The target was a CopG family ribbon-helix-helix protein from Rubrivivax sp.

Target sequence: MSTTTVRLPEDLKLRLDKLAATDGKSTHAFMVEALADTADRIERQQAFEAEVKRRWQRFQRSGEYHTTDDLRAYAMALARGEEIDPPKPRKMIVPAHLKGPSRP

Starting minibinder: MSELEAIFSAAAKNLINQIKKAKDKERQDALVDQFLNLLINAVIGYGEEGKDIVLRILDKIAEESPDVIPESAKEYLRKIVEEILS

Folding the sequences together gives this model.
Amino acid sequence: MSTTTVRLPEDLKLRLDKLAATDGKSTHAFMVEALADTADRIERQQAFEAEVKRRWQRFQRSGEYHTTDDLRAYAMALARGEEIDPPKPRKMIVPAHLKGPSRP
Amino acid sequence: MSELEAIFSAAAKNLINQIKKAKDKERQDALVDQFLNLLINAVIGYGEEGKDIVLRILDKIAEESPDVIPESAKEYLRKIVEEILS
């Protein structure tokens, strides 16, 4: 447990006091929860965006993909609630329907 | 709802449920990785049908589980998914 002192604009502090009271919480509890929720949301967003970007770049560089048969089988296993690893990707020339802007 | 959409929707829902239950960050990150792998590869493999399915799944997840996939992250993924086929 650590303590950090934060100077708040008075209007913000009054808003937080009011919101916490309405929610039946101390201002401290309300602020701690709000900060934790905000940090979690930002971290999830950053991780999600980074991973989407990495996967798209990986596909663009490698041409790795899953066949529809492999992908369907994987999806069906997940739909049954199984914990399984994704199938091994296959490598080929990028399918024609996957075109995008010119790459630098 | 097509058979393919039902399969992918159920798969995505089960991954989201596992993400909710994950007790540590490393498992949660691995599950998020599987979730993205499922959706992005659905678009790559099934083209326009895959895109339509993924977009509907994202809408459903945003409505039912906003705490797992934030709206801003959903919009970013939607943008990428739409760009894959454009």

All structures and binding outcomes here were predicted by computer, and none was measured in the lab.

## Mutant 1: A11R

In the starting design, which served as the first template, Ala11 of helix 1 nestled against the target's Ala75, Leu78 and Ala79. The model said that A11R weakened the interface, and it could not place the mutant with confidence. A long, charged arginine probably had no room in a nonpolar spot that fitted a methyl group.

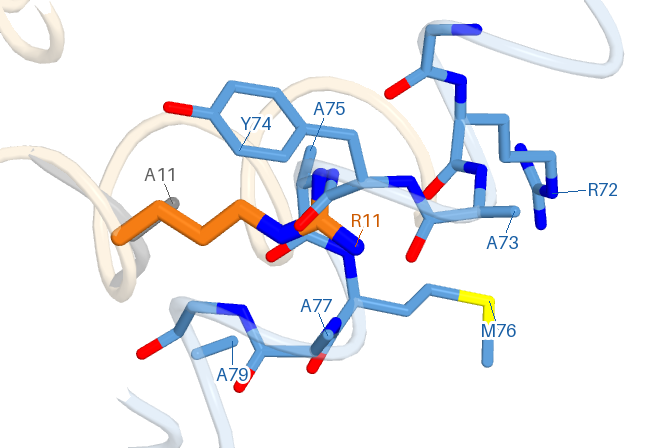
A11R laid onto the earlier pose near target Ala75, Leu78 and Ala79, with the old side chain gray, the new one orange and target residues blue. Here and below, any dashes link polar atoms that lie close in one sampled model; the description keeps to bonds found in a majority of the models.

## Mutant 2: N41I

Binder Asn41, in helix 2, rested against the target's His66 and Leu71. By prediction, the N41I variant should bind less tightly than the template. No reliable complex emerged. Isoleucine branches close to the backbone and has no side-chain hydrogen bonding, so either its shape or its lack of polarity may have been at fault.

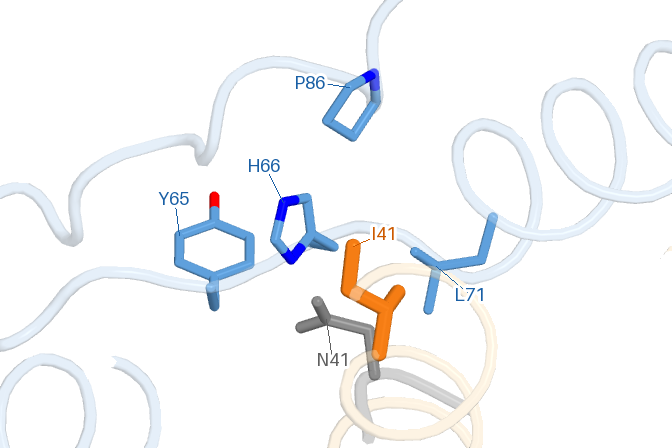
N41I with target Tyr65, His66, Leu71 and Pro86.

## Mutant 3: I40L

The neighboring binder residue, Ile40, leaned on the target's Arg55. In the computational screen, I40L was predicted to leave binding about unchanged. Leucine met the same arginine, which suggested that either isomer could supply the nonpolar surface needed there.

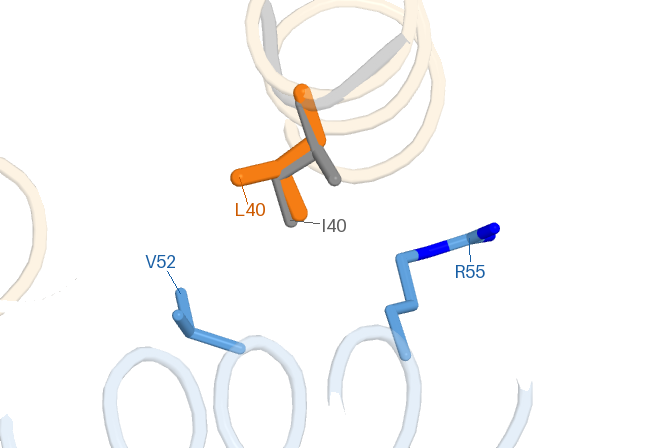
I40L beside target Val52 and Arg55.

## Mutant 4: Y46F

Binder Tyr46 lay against the target's Thr68 and Leu71 and hydrogen bonded to the Thr68 backbone. If Y46F were made, binding would probably be compromised, according to the model. The mutant's position on the target was uncertain. Since phenylalanine lacks only the hydroxyl, that group and its hydrogen bond likely helped seat this template.

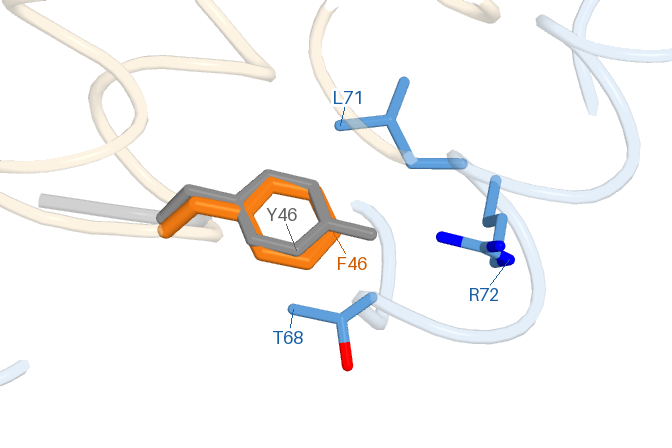
Y46F superimposed on the earlier pose, with target Thr68, Leu71 and Arg72.

## Mutant 5: A73Y

Ala73, in binder helix 4, touched the target's Phe48. Relative to the template, A73Y seemed to leave predicted complex formation unaffected. The tyrosine reached the target's Arg44 and Gln45 and hydrogen bonded to the Arg44 backbone, but both it and binder Ile69 lost touch with Phe48. The gains and losses may have canceled.

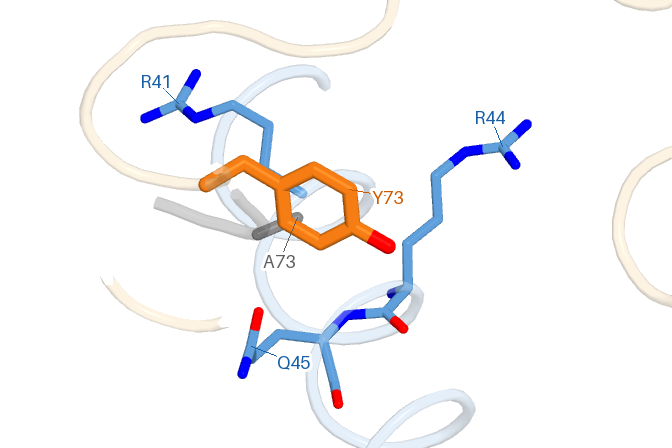
A73Y with target Arg41, Arg44 and Gln45, the old binder laid onto the new pose.

## Mutant 6: A10K

Binder Ala10, in helix 1, sat against the target's Ala79. The A10K variant was predicted to be about as good a binder as the template. Lysine kept that contact, while binder Gln18 and Ser72 settled against target Glu83 and Gln45, respectively. Unlike position 11, this site presumably let a long side chain point its charge toward water.

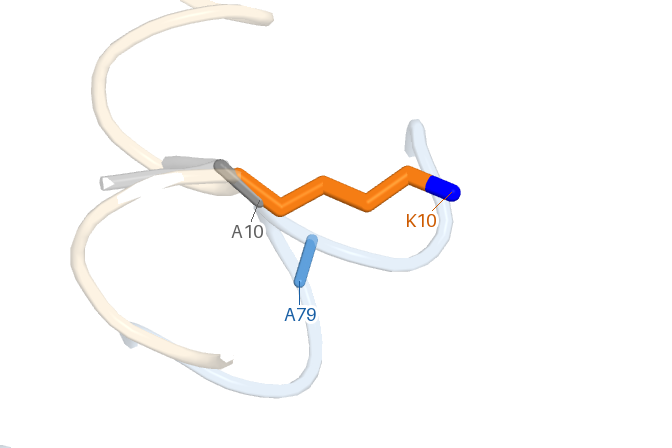
A10K next to target Ala79.

## Mutant 7: I7L

Ile7 of binder helix 1 covered the target's Ala75 and Met76. The model said that I7L left the interface about as strong as before. Leucine covered the same residues, as might be expected of a similar hydrophobe. The binder's Glu3 salt bridge to target Arg72, Ile40 contact with Arg55 and Ile44 backbone hydrogen bond to His97 all disappeared, apparently at little cost.

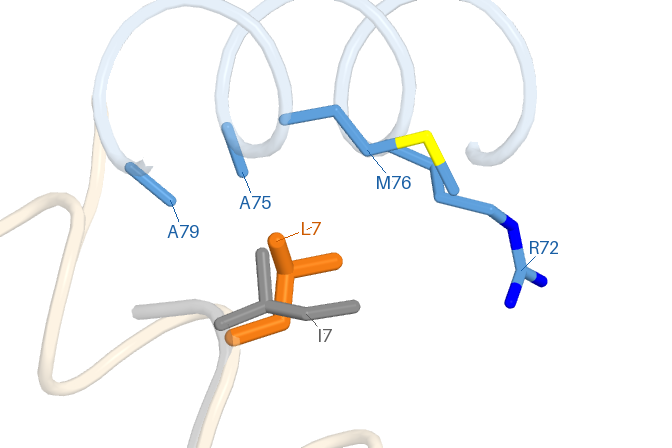
I7L with target Arg72, Ala75, Met76 and Ala79.

## Mutant 8: L4F

Binder Leu4 only grazed the target's Arg72. The L4F variant should bind less tightly than the template, going by the prediction. The model found no convincing arrangement for the pair. So light a contact did not explain the loss, though the ring may have disturbed the binder's own packing.

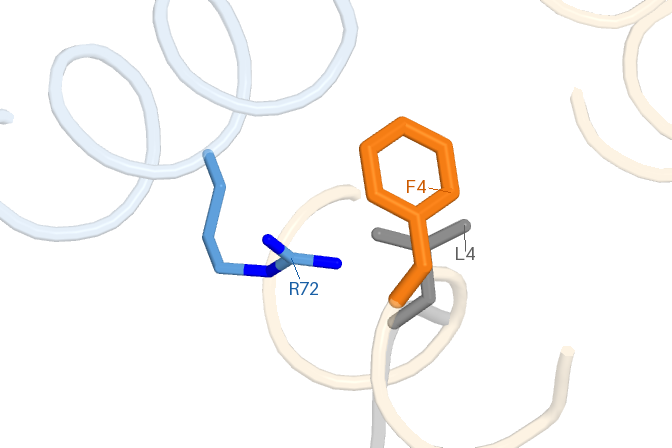
L4F near target Arg72.

## Mutant 9: E3D

Glu3, near the start of binder helix 1, formed a salt bridge with the target's Arg72. In the screen, E3D was predicted to make no real difference to binding. The shorter aspartate still made the bridge, and binder Ser72 came to rest on target Gln45. Either acid could evidently reach the flexible arginine.

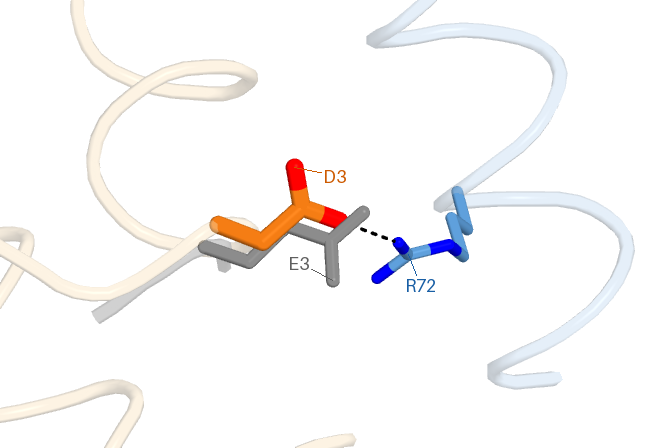
E3D beside target Arg72.

## Mutant 10: L4P

This replacement returned to binder Leu4 and its glancing contact with target Arg72. If L4P were made, predicted binding would probably suffer. The complex could not be modelled with confidence. Proline tends to disrupt helices, but with phenylalanine also faring worse, the shared explanation may be that leucine helped hold helix 1 in place.

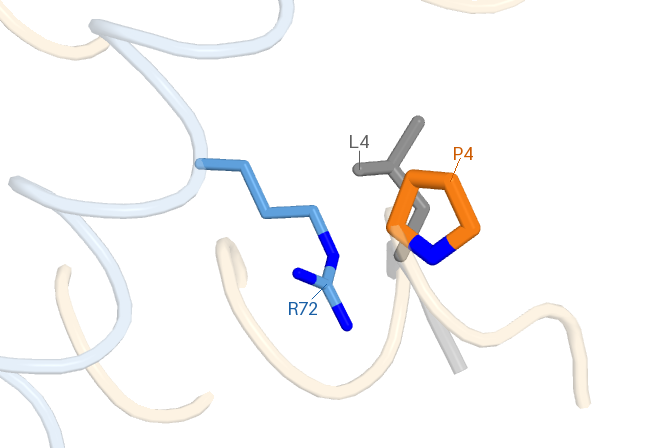
L4P near target Arg72.

## Mutant 11: D29N

Asp29, in binder helix 2, had no consistent contact with the target. Relative to the template, D29N seemed to favor complex formation strongly in the model, and this mutant became the template.

Asn29 merely brushed the target's Ala47 and Glu51. Nearby, binder Val32 gained contact with Glu51, and binder Asp33 lay against target Arg55 and formed a salt bridge with Arg58. The binder gave up the contacts of Leu36 with target Phe48, Ile40 with Arg55, and the Ile44 backbone with His97. Asparagine is nearly the same shape as aspartate but neutral, so the likely benefit was relief of repulsion from Glu51, which already had binder Asp33 close by.

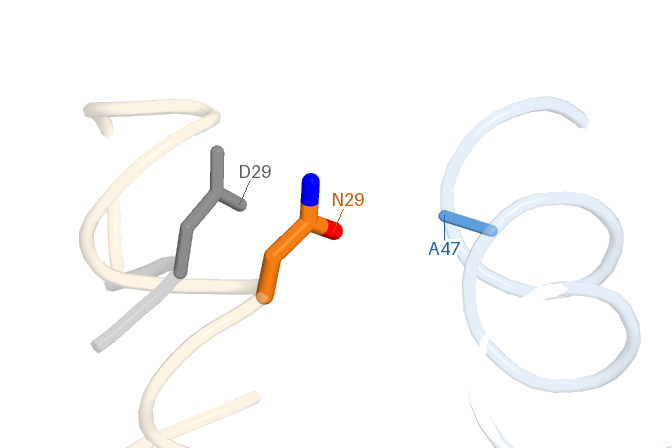
D29N beside target Ala47.

## Mutant 12: N37D

In the new template, binder Asn37 of helix 2 hydrogen bonded to the target's Arg55 and His66 and rested against Arg55. The N37D variant was predicted to be a better binder, and it took over as the template.

Aspartate lay against both residues, kept the His66 hydrogen bond and formed a salt bridge with Arg55. Binder Gln34 gained a hydrogen bond to the target's Ile84 backbone, and binder Ser86 gained one to His97. Binder Tyr46 lost its bond to the Thr68 backbone, so that bond was not indispensable here, and binder Pro70 left target Glu49. This was the previous chemical change in reverse, and it probably helped because the new charge faced an arginine.

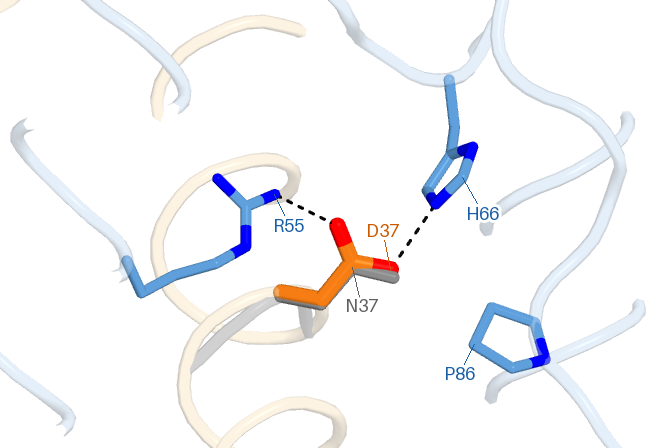
N37D with target Arg55, His66 and Pro86.

## Mutant 13: D67H

Asp67, in a binder loop, touched the target's Arg41 and formed a salt bridge with Arg44. The model said that D67H weakened the interface. Histidine stayed against Arg41 but made no salt bridge. The binder's Pro66, Val68 and Ala73 also lost their respective contacts with target Gln45, Phe48 and Glu49, although binder Pro70 reached Phe48 and Tyr46 regained its hydrogen bond. The acid had probably helped tether the loop to this basic patch.

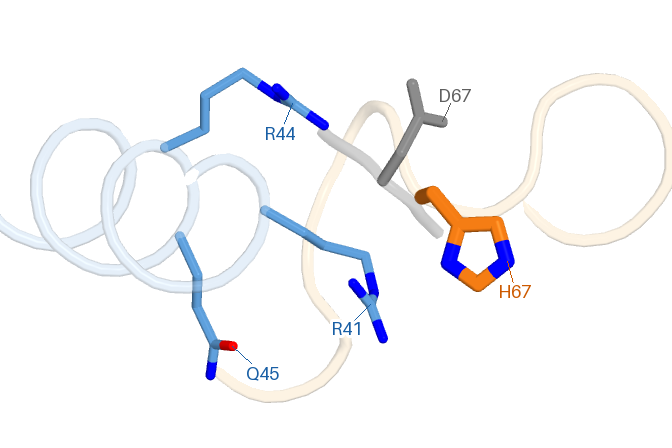
D67H with target Arg41, Arg44 and Gln45.

## Mutant 14: L36Y

Leu36, in the middle of binder helix 2, fitted against the target's Val52 and Arg55. The L36Y variant should bind far less tightly than the template, the model indicated. No trustworthy complex was found. A rigid ring with a polar tip was probably too large for this central spot.

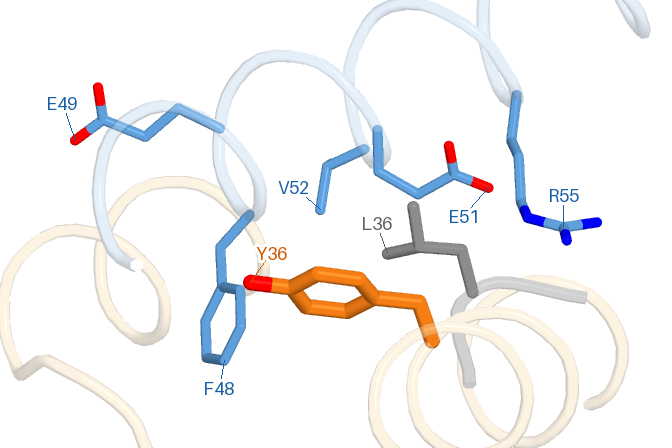
L36Y among target Phe48, Glu49, Glu51, Val52 and Arg55.

## Mutant 15: F8N

Phe8 of binder helix 1 lay over the target's Leu71 and Ala75. In the screen, F8N was predicted to weaken binding severely, and the binder had no well-defined position on the target. A small polar amide likely left this hydrophobic patch uncovered and may also have loosened the binder's core.

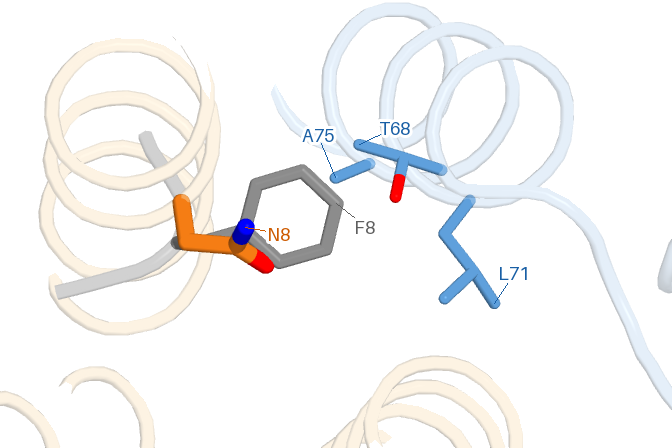
F8N overlaid on nothing but its close-up view with target Thr68, Leu71 and Ala75.

## Mutant 16: I80W

Ile80, in binder helix 4, met the target's Trp56. If I80W were made, binding would probably be impaired, by the model's estimate. The tryptophan touched target Val52 as well as Trp56, and binder Leu36, Ile40 and Ile44 gained nonpolar contacts. However, binder Asp33 lost its salt bridge to target Arg58, Val32 left Glu51, and Asp37 no longer lay snugly against Arg55. The bulky ring may have shifted helix 2 away from its better interactions.

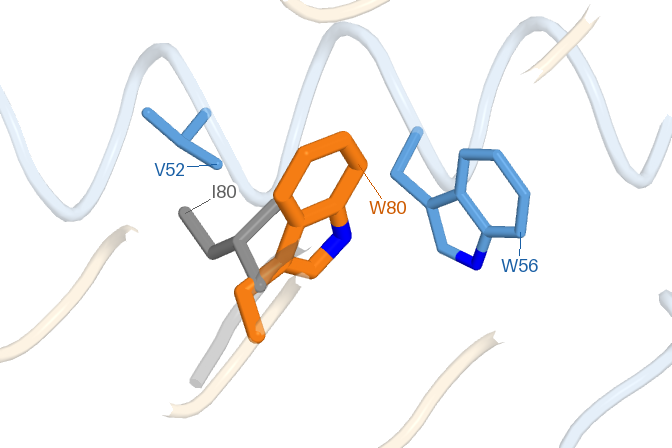
I80W with target Val52 and Trp56, the old binder laid onto the new pose.

## Mutant 17: Q28F

Gln28, early in binder helix 2, made only faint contact with the target's Arg44. Relative to the template, Q28F seemed to favor complex formation in the prediction, and it was carried forward.

The ring settled against target Arg44, Ala47 and Phe48, while binder Val32 reached Val52 and Asp33 moved against Glu51. Binder Asp33 lost its salt bridge to Arg55, Asp37 lost its close packing with that arginine, and Gln34 lost its hydrogen bond to the target's Ile84 backbone. Covering a nonpolar surface that glutamine had left mostly unused probably outweighed these losses.

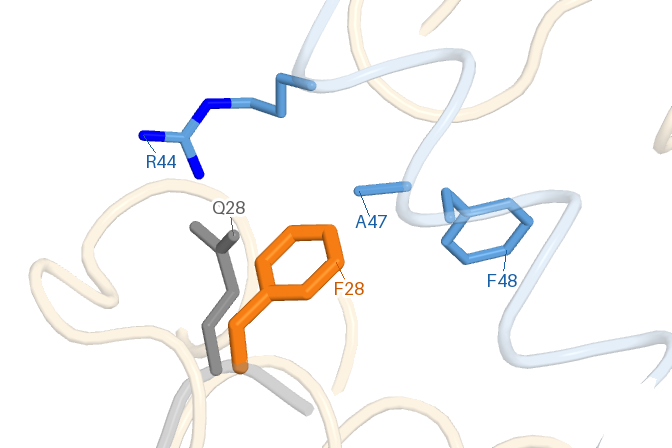
Q28F against target Arg44, Ala47 and Phe48.

## Mutant 18: Q18R

Gln18, in binder helix 1, rested on the target's Glu83. The Q18R variant was predicted to be a worse binder than the template. Arginine stayed against Glu83 without forming a salt bridge and hydrogen bonded to the backbone of target Gly81 and Glu82. Binder Leu77 gained contact with target Phe48, but Ala11 lost contact with Ala79. The contacts gave no clear explanation, though helix 1 may have been nudged out of its close fit.

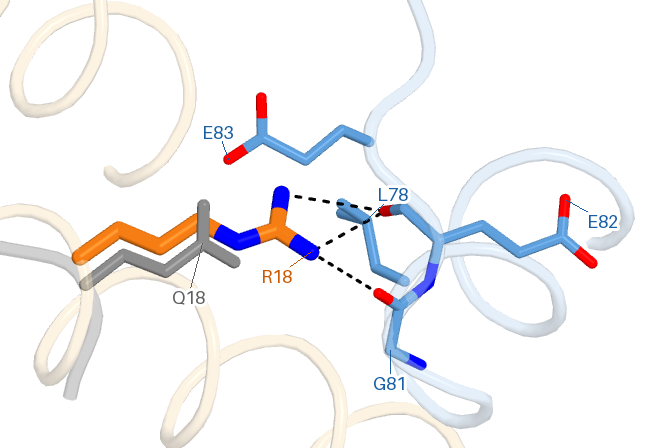
Q18R with target Leu78, Gly81, Glu82 and Glu83.

## Mutant 19: P70L

Pro70, in the binder loop before helix 4, touched the target's Gln45. The model said that P70L left the interface essentially intact. Leucine made the same contact, suggesting that proline's rigidity was not essential there. The template stayed as it was.

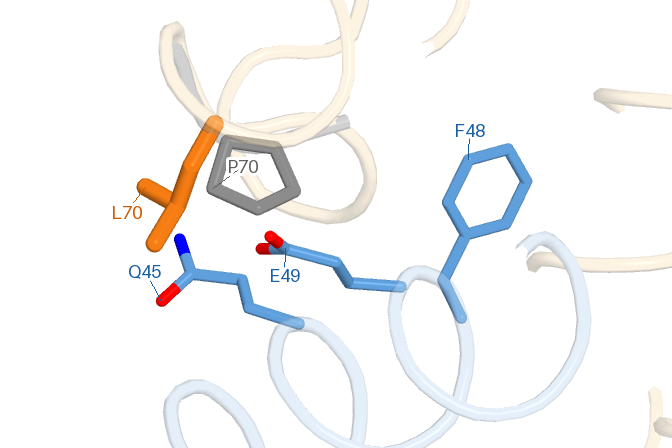
P70L near target Gln45, Phe48 and Glu49.

## The design and its target

The best design overall combined D29N, N37D and Q28F, all in helix 2. It was predicted to bind far better than the starting design, with a confidently modelled interface.

Final sequence: MSELEAIFSAAAKNLINQIKKAKDKERFNALVDQFLDLLINAVIGYGEEGKDIVLRILDKIAEESPDVIPESAKEYLRKIVEEILS

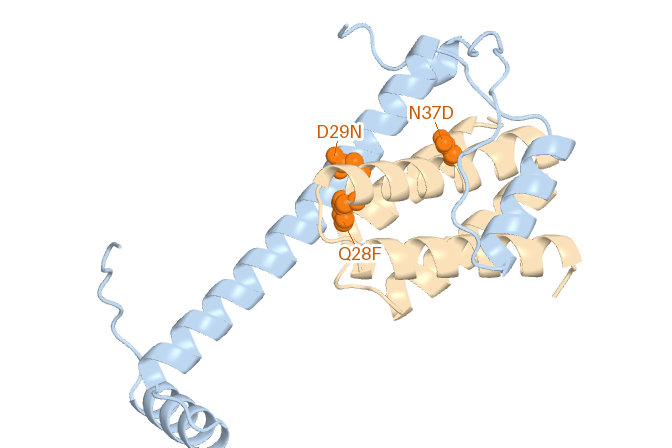
The whole final complex, with the target pale blue, the binder pale orange and the side chains that differ from the start as orange spheres.

The predictions favored close nonpolar packing along two stretches of the target. Against its Leu71 to Ala79 stretch, they preferred a small alanine at binder position 11 and phenylalanine at 8, with either isoleucine or leucine at 7. Against its Arg44 to Trp56 stretch, they preferred phenylalanine at binder position 28 and medium aliphatic side chains at 36 and 80.

They also favored charges matched to the local target surface: a neutral amide at binder position 29 near Glu51, aspartate at 37 facing Arg55, and aspartate at 67 near Arg41 and Arg44. Binder Leu4, Gln18, Asn41 and Tyr46 each outperformed the alternatives tried, while positions 3, 10, 40, 70 and 73 tolerated their replacements.

The things to avoid, according to the predictions, were extra bulk at binder positions 11, 36 and 80, a small polar residue at 8, and an acid at 29. New contacts alone were no guarantee of better predicted binding, and added bulk paid off only at position 28, where target surface seemed free to receive it.